Mutating a nanobody against a phosphopantetheine attachment domain protein

The target, a phosphopantetheine attachment domain protein from Coriobacteriales: MDEIKEQVRDMLQEILPDVDIDNTDDLVGSGAIDSMTSIMLVSAIEDEFEVRVSPLEMTPDNFASVDSIAALIERLLDE

The starting nanobody: EVQLVESGGGLVQAGGSLRLFCAASGFTVSDYDIAWLRQAPGKRREWVALINDGGRLFYADSVKDRFTISRDNAKNTVSLQMNSLKPEDTAIYFCARIEFIEPDLWGQGTQVTVSS

Folding the sequences together gives this model.
Amino acid sequence: MDEIKEQVRDMLQEILPDVDIDNTDDLVGSGAIDSMTSIMLVSAIEDEFEVRVSPLEMTPDNFASVDSIAALIERLLDE
Amino acid sequence: EVQLVESGGGLVQAGGSLRLFCAASGFTVSDYDIAWLRQAPGKRREWVALINDGGRLFYADSVKDRFTISRDNAKNTVSLQMNSLKPEDTAIYFCARIEFIEPDLWGQGTQVTVSS
């Protein structure tokens, strides 16, 4: 989990260089992540963790924070 | 009421081309982000291309330089030009309307089969 969170944070910093990831409570609701950046993030997740992120996982709850994204990845790895 | 309808699918030989259309009813396509996705047998549905409401484009790496997404506001359609088709492009292709990051409206899908 902690290693996954660090990797997610690094991915978010690359994709969203102008966003303070650590101080943004809701990445989707704040507008920090939009449709294009969410797909860029999914592509990075799929490449790094060798998982597939179904479009049905593209929900505000799943993508709201480093913690929620890491939890999604951990769930996909256990499938 | 509101719907998306895909068309243009079919059987095509490898190396060939095909153009898909996504017709919207009950809403204006230029007000939303619209995406093409696909689902191959036994696989999860995956992103193919997206056009946002401002006209910016995204493509999956696997289709980049071969596929082109475009929008026709006068016809209220989004289309996907697929060139240099490969057997691995065989799938049901869906268009979807995106609300924030979430697909909230799907078409029924159109089958594309690429024979070798």

The site is largely hydrophobic. It takes in the target's helical residues Val28, Ser35, Met36, Ser38, Ile39, Met40, Pro55, Pro60 and Phe63, and its loop residues Ile33, Asp34, Arg52, Ser54, Met58, Thr59 and Glu79. Numbering is sequential along each chain and follows no antibody scheme. Both chains have a residue 58, so watch which is meant.

In the starting complex, the nanobody's CDR1 meets target Ser35, CDR2 lies over Met36 and Ile39, and CDR3 reaches the patch around target Met58 and Thr59. Framework residues add contacts with the target's Ile39, Arg52, Pro55, Met58 and Glu79. Every structure and binding outcome here comes from computation, and none from experiment. Each mutant is built on the reference, meaning the best design so far, and compared with it. All mutations are in the nanobody.

The first mutant carries Leu57→His in CDR2, and predicted binding is essentially unchanged. Leucine only grazes target Met36, and histidine does the same, while nanobody Leu50 picks up a contact with target Ser35. A residue so peripheral probably has little to gain or lose by becoming more polar. The starting design remains the reference.

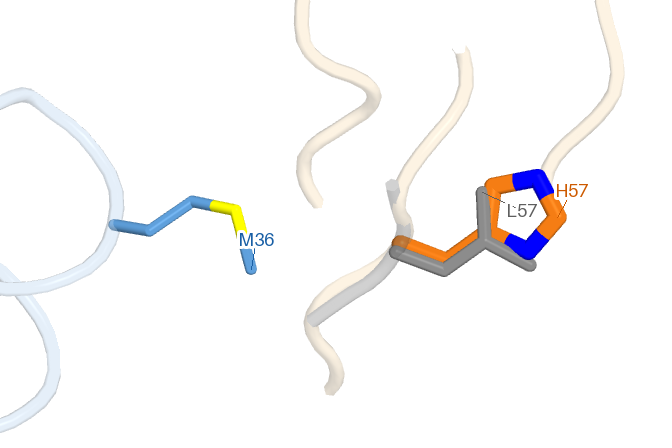
Leu57→His beside target Met36, with the old side chain in gray, the new one in orange and target residues in blue, as in all the close-ups. Here and below, any dashes link polar atoms that lie close in one sampled model; the text counts only contacts that most of the models share.

Asp33→Tyr, in CDR1, is predicted to diminish binding sharply. The aspartate lies against target Ser35 and hydrogen-bonds to it, a natural pairing of a short carboxylate with a small polar residue. With tyrosine, the nanobody can no longer be placed reliably on the target. The ring may be too long to preserve that bond or too bulky for the space. Asp33 stays.

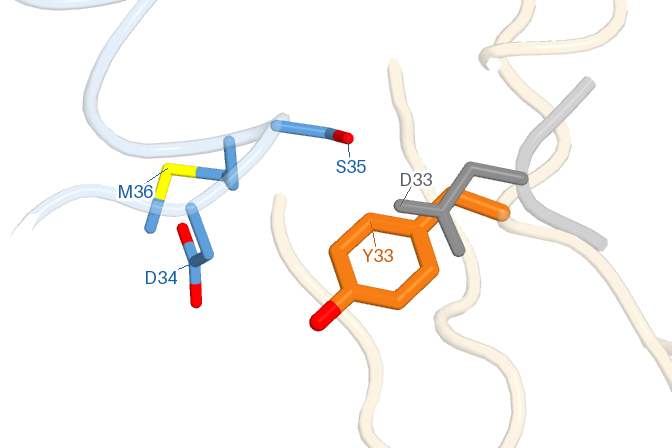
Asp33→Tyr with target Asp34, Ser35 and Met36.

With Arg56→Gly in CDR2, the predicted effect is neutral. Arginine rests against target Met36, whereas glycine, having no side chain, hardly reaches it. The contact appears dispensable, perhaps because other CDR2 residues also cover that methionine. The reference keeps its arginine.

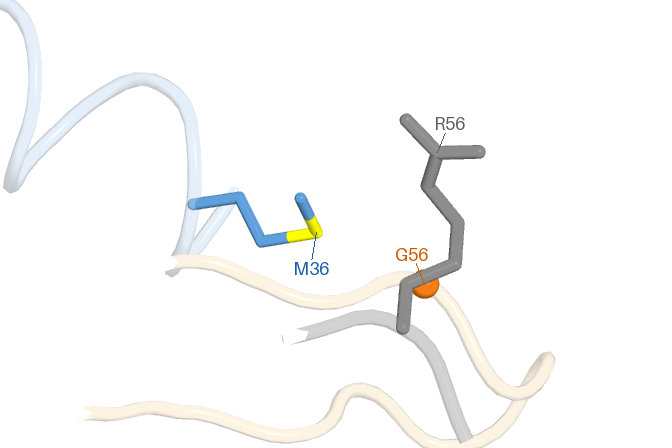
Arg56→Gly next to target Met36.

The mutant with Pro103→Tyr in CDR3 is predicted to bind more tightly. Proline only skims the target's Pro55 and Met58, but tyrosine makes full contact with both. An aromatic face suits a proline ring and a methionine side chain, and it plausibly covers surface that was underused. Elsewhere, nanobody Ile98 gains a contact with target Ser35, while Trp47 loses target Met58 and Arg56 loses target Met36. This mutant becomes the reference.

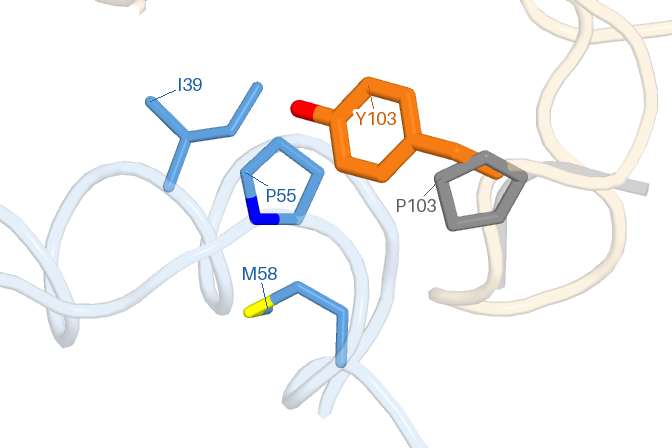
Pro103→Tyr with target Ile39, Pro55 and Met58.

Next come Asp33→Tyr in CDR1 and Ile101→Tyr in CDR3 together, and the predicted effect is strongly negative. In the reference, Asp33 bonds to target Ser35, and Ile101 nestles among the target's Val28, Asp34, Ser38, Met58, Thr59 and Phe63. The mutant has no dependable binding geometry. Asp33→Tyr was already very damaging alone, so this pair says little about tyrosine at 101. Neither mutation is kept.

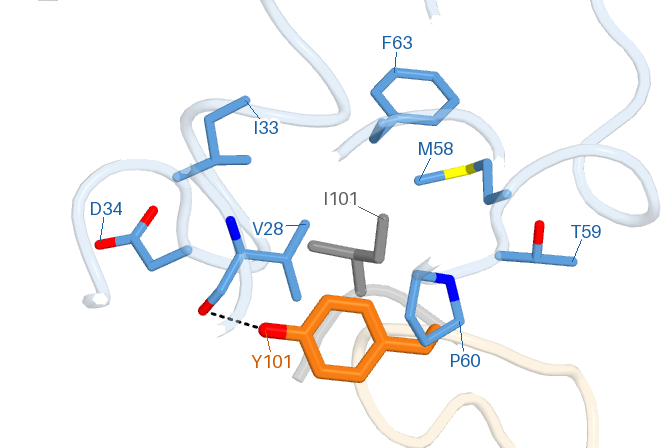
Ile101→Tyr, one mutation of the pair, among target Val28, Ile33, Asp34, Met58, Thr59, Pro60 and Phe63.

Ile98→Lys, in CDR3, is predicted to diminish binding. Isoleucine touches target Ser35. Lysine keeps that contact, reaches Ile39 and hydrogen-bonds to Ser38, and nanobody Arg45 gains a contact with target Pro55. However, Asp33 no longer lies as closely against target Ser35, and Ile101 loses target Asp34. Those losses, or the cost of partly burying a charge, may outweigh the new bond. A longer list of contacts need not mean a better interface, and Ile98 is retained.

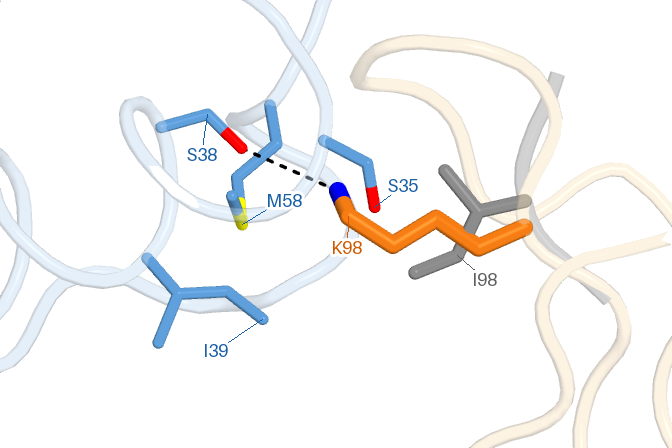
Ile98→Lys with target Ser35, Ser38, Ile39 and Met58.

For Tyr103→Phe in CDR3, the predicted effect is negative. Phenylalanine sits against the target's Pro55 and Met58 just as tyrosine does, so the contacts do not explain the difference. The only chemical change is the loss of the hydroxyl, which seems to contribute something, although no partner for it is evident. The reference keeps Tyr103.

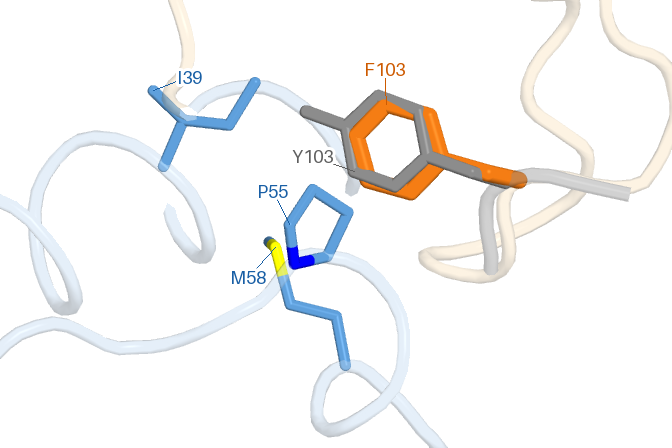
Tyr103→Phe near target Ile39, Pro55 and Met58.

The mutant combining Asp33→His in CDR1 with Tyr103→Asp in CDR3 is predicted to bind far more weakly. It replaces both the hydrogen-bonding partner of target Ser35 and the ring that covers the target's Pro55 and Met58, and no trustworthy complex emerges. Histidine may miss the serine, and a carboxylate is a poor match for a nonpolar patch, but the two effects cannot be separated. Both mutations are dropped.

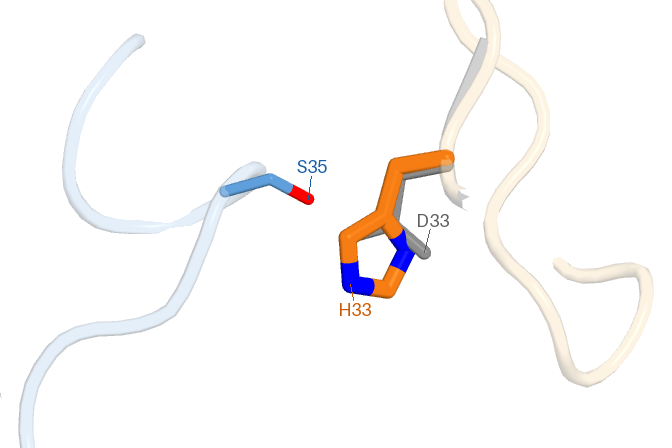
Asp33→His beside target Ser35, with the mutant laid onto the earlier design's pose.

Ile101→Thr, in CDR3, is predicted to diminish binding greatly. Threonine is branched near the backbone like isoleucine, but it is shorter and carries a hydroxyl. The isoleucine's contacts include the target's nonpolar Val28, Met58 and Phe63, and with threonine the nanobody's placement becomes uncertain. A smaller, more polar side chain probably fills this pocket poorly. The reference is unchanged.

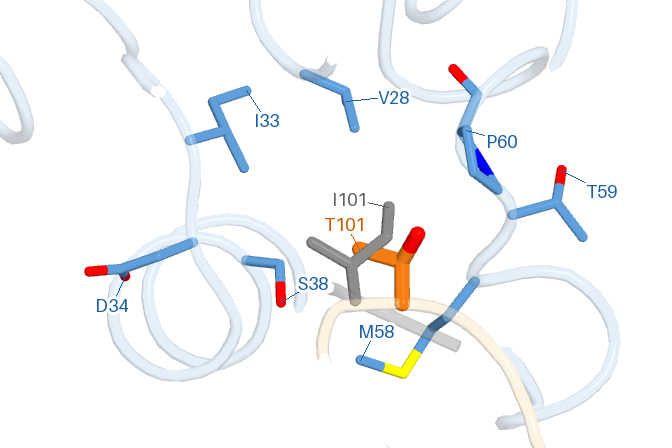
Ile101→Thr amid target Val28, Ile33, Asp34, Ser38, Met58, Thr59 and Pro60.

With Ile101→Leu at the same position, the predicted effect is strongly negative. Leucine matches isoleucine in size and nearly in hydrophobicity, yet it gives no reliable arrangement in place of the contacts with target Val28, Met58, Phe63 and their neighbors. The two residues differ in where the side chain branches, which suggests that the pocket selects for shape as well as nonpolar character. Isoleucine stays.

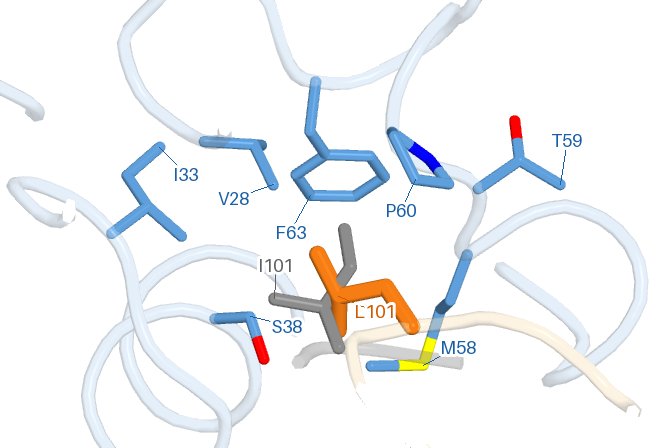
Ile101→Leu surrounded by target Val28, Ile33, Ser38, Met58, Thr59, Pro60 and Phe63.

The Ile101→Phe mutant is predicted to bind much more weakly. Phenylalanine offers more hydrophobic surface, and target Phe63 might seem an inviting partner, but again the modelled complex is unreliable. A broad, flat ring may not fit where isoleucine does. Taken together, the single mutants at 101 point to a need for both the right volume and the right branching. This one is also set aside.

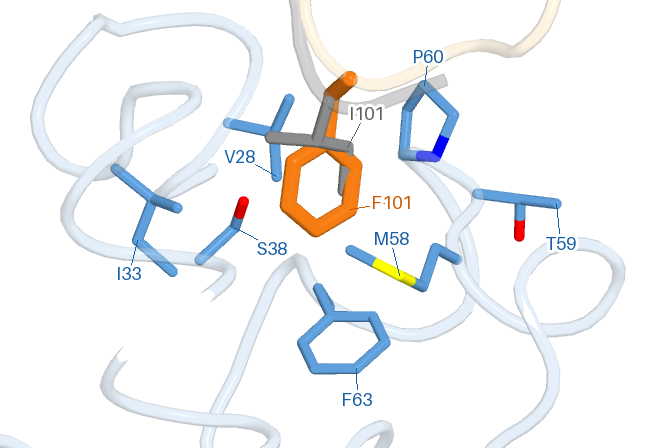
Ile101→Phe with target Val28, Ile33, Ser38, Met58, Thr59, Pro60 and Phe63.

Phe58→Tyr in CDR2, paired with Ile101→Gly in CDR3, is predicted to diminish binding severely. In the reference, nanobody Phe58 touches target Met36 while Ile101 fills its pocket. The mutant cannot be positioned with any assurance. Given the other mutants at 101, removing that side chain is the likelier cause, though the pair does not isolate it. Neither mutation goes forward.

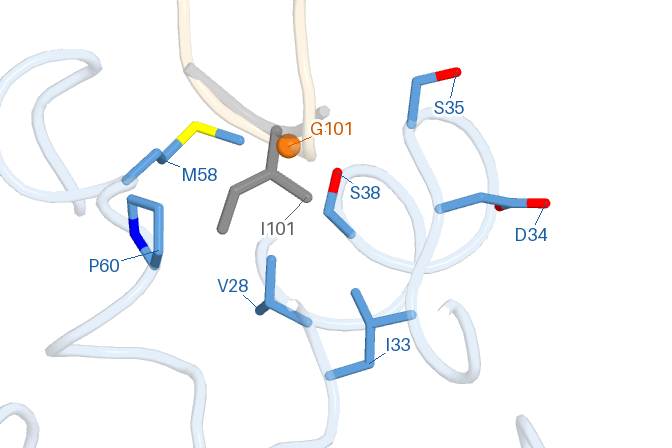
Ile101→Gly, one mutation of the pair, with target Val28, Ile33, Asp34, Ser35, Ser38, Met58 and Pro60.

Phe58→Met, in CDR2, is predicted to boost binding. The reference's phenylalanine contacts only target Met36, whereas methionine extends across Met36, Ile39 and Met40. Nanobody Leu50 and Arg56 also regain contact with target Met36. A flexible, unbranched side chain can probably follow this hydrophobic helix surface more closely than a rigid ring can. The mutant, carrying Tyr103 and now Met58, becomes the reference.

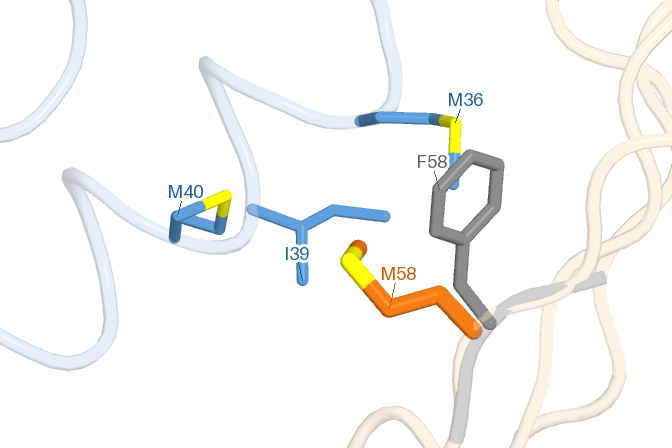
Phe58→Met with target Met36, Ile39 and Met40.

The mutant with Leu50→Phe in CDR2 is predicted to bind more weakly. Leucine lies against the target's Ser35 and Met36. Phenylalanine keeps both and adds Ile39, but nanobody Ile98 loses its contact with Ser35. The larger ring may crowd this part of the interface, so that the added contact comes at its neighbors' expense. Leu50 remains.

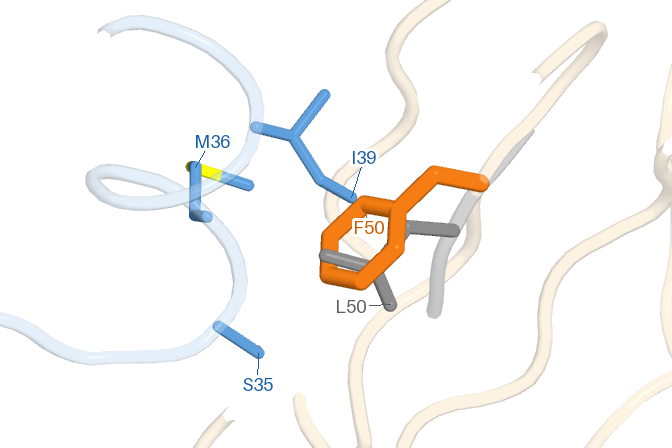
Leu50→Phe beside target Ser35, Met36 and Ile39.

Phe100→Pro and Glu102→Thr are made together in CDR3, and the predicted effect is positive. Residue 100 makes a backbone-to-backbone hydrogen bond with target Ser35 both before and after, so that bond does not need the phenyl ring. At 102, glutamate's contacts with target Thr59 and Pro60 give way to a hydrogen bond from threonine to the backbone of target Met58. Proline may stiffen the loop, and threonine may pin it down on the other side of Ile101, but neither can be credited separately. Both mutations enter the reference.

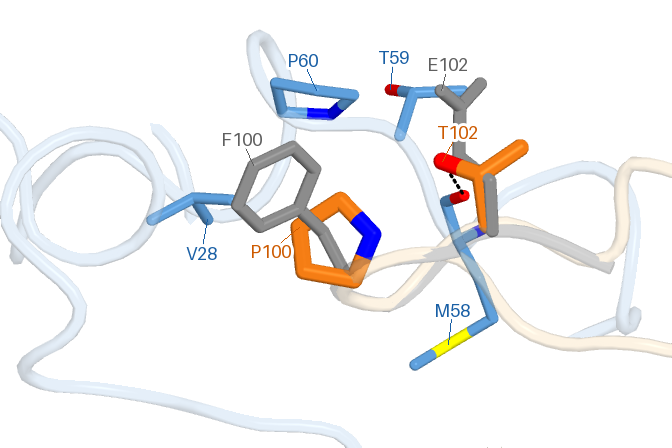
Phe100→Pro and Glu102→Thr with target Val28, Met58, Thr59 and Pro60.

Asn52→Val, in CDR2, leaves predicted binding about the same. Both side chains rest against target Met36. Valine might look the better partner for a methionine, but the result suggests that this position accepts a small residue of either polarity. The reference keeps Asn52.

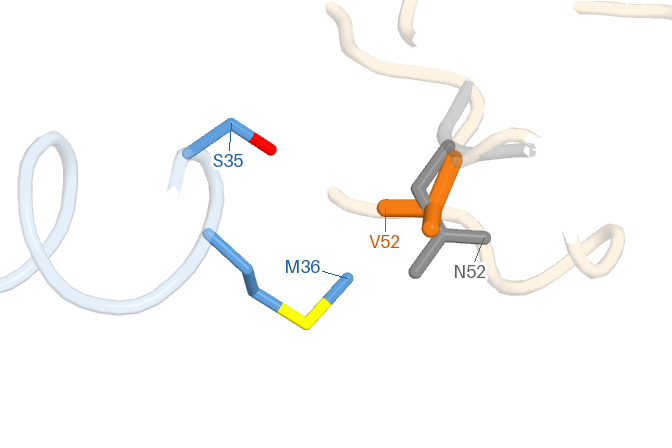
Asn52→Val near target Ser35 and Met36.

Met58→Tyr, in the nanobody's CDR2, is predicted to diminish binding. Tyrosine retains target Met36 but gives up methionine's contacts with Ile39 and Met40, and nanobody Arg56 loses Met36. This resembles the earlier phenylalanine, supporting the idea that a rigid ring follows the helix less well. Methionine is retained.

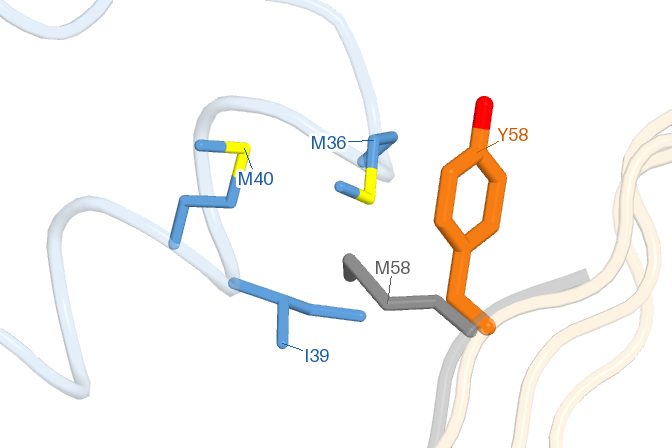
Nanobody Met58→Tyr with target Met36, Ile39 and Met40.

The mutant with Leu50→Ile in CDR2 and Tyr103→Pro in CDR3 is predicted to bind far more weakly. Isoleucine keeps leucine's contacts with target Ser35 and Met36 and adds Ile39. Proline, back at 103, only brushes the target's Pro55 and Met58, which tyrosine covered. Undoing that earlier gain probably accounts for some of the loss, but the share due to Ile50 is unknown. Both mutations are discarded.

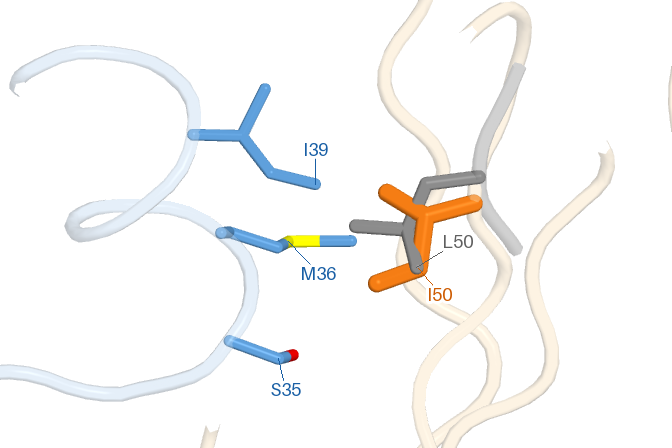
Leu50→Ile, one mutation of the pair, with target Ser35, Met36 and Ile39.

For Met58→Gly in the nanobody's CDR2, the predicted effect is negative. Glycine scarcely meets target Met36 and loses Ile39 and Met40 altogether. Nanobody Leu50 picks up Ile39, evidently without making up the difference. Since both aromatic residues and glycine fall short here, methionine's advantage seems to lie in combining reach with flexibility. The reference stands.

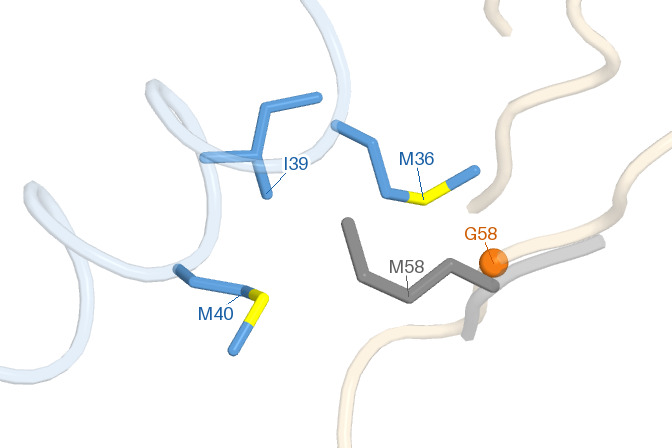
Nanobody Met58→Gly beside target Met36, Ile39 and Met40.

The best design overall carries Phe58→Met, Phe100→Pro, Glu102→Thr and Pro103→Tyr. It is predicted to bind much more tightly than the starting nanobody, and its interface is modelled with confidence.

The final sequence: EVQLVESGGGLVQAGGSLRLFCAASGFTVSDYDIAWLRQAPGKRREWVALINDGGRLMYADSVKDRFTISRDNAKNTVSLQMNSLKPEDTAIYFCARIEPITYDLWGQGTQVTVSS

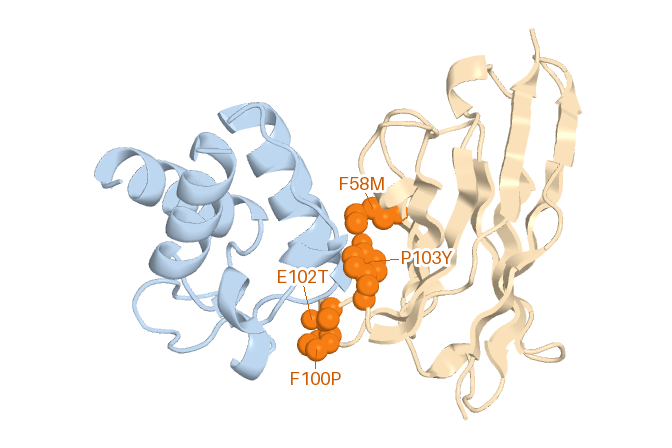
The whole final complex, with the target in pale blue, the nanobody in pale orange and the side chains that differ from the start as orange spheres.

For this target, the predictions favor a closely fitted isoleucine at nanobody position 101, in the pocket around the target's Val28, Met58 and Phe63. They favor Asp33 as a short hydrogen-bonding partner for target Ser35, a flexible methionine at 58 across the target's Met36, Ile39 and Met40, and tyrosine at 103 over the target's Pro55 and Met58. Pro100 and Thr102 are favored as a pair, bonding to the target's backbone on either side of Ile101. Aliphatic Leu50 and Ile98 complete the cover around target Ser35.

The framework supplies further contacts that no mutant tests: Leu37, Arg45 and Trp106 against target Pro55, Trp47 against target Ile39, and a salt bridge from Arg44 to target Glu79. Nanobody positions 52, 56 and 57 appear tolerant of the changes tried.

The predictions argue most strongly against replacing Ile101, even with leucine, and against a bulky tyrosine at 33. They also disfavor lysine at 98, phenylalanine at 50, aromatic rings or glycine at 58, and phenylalanine or proline at 103. Throughout, they favor side chains that fit the local surface without disturbing their neighbors over those that merely add bulk or contacts.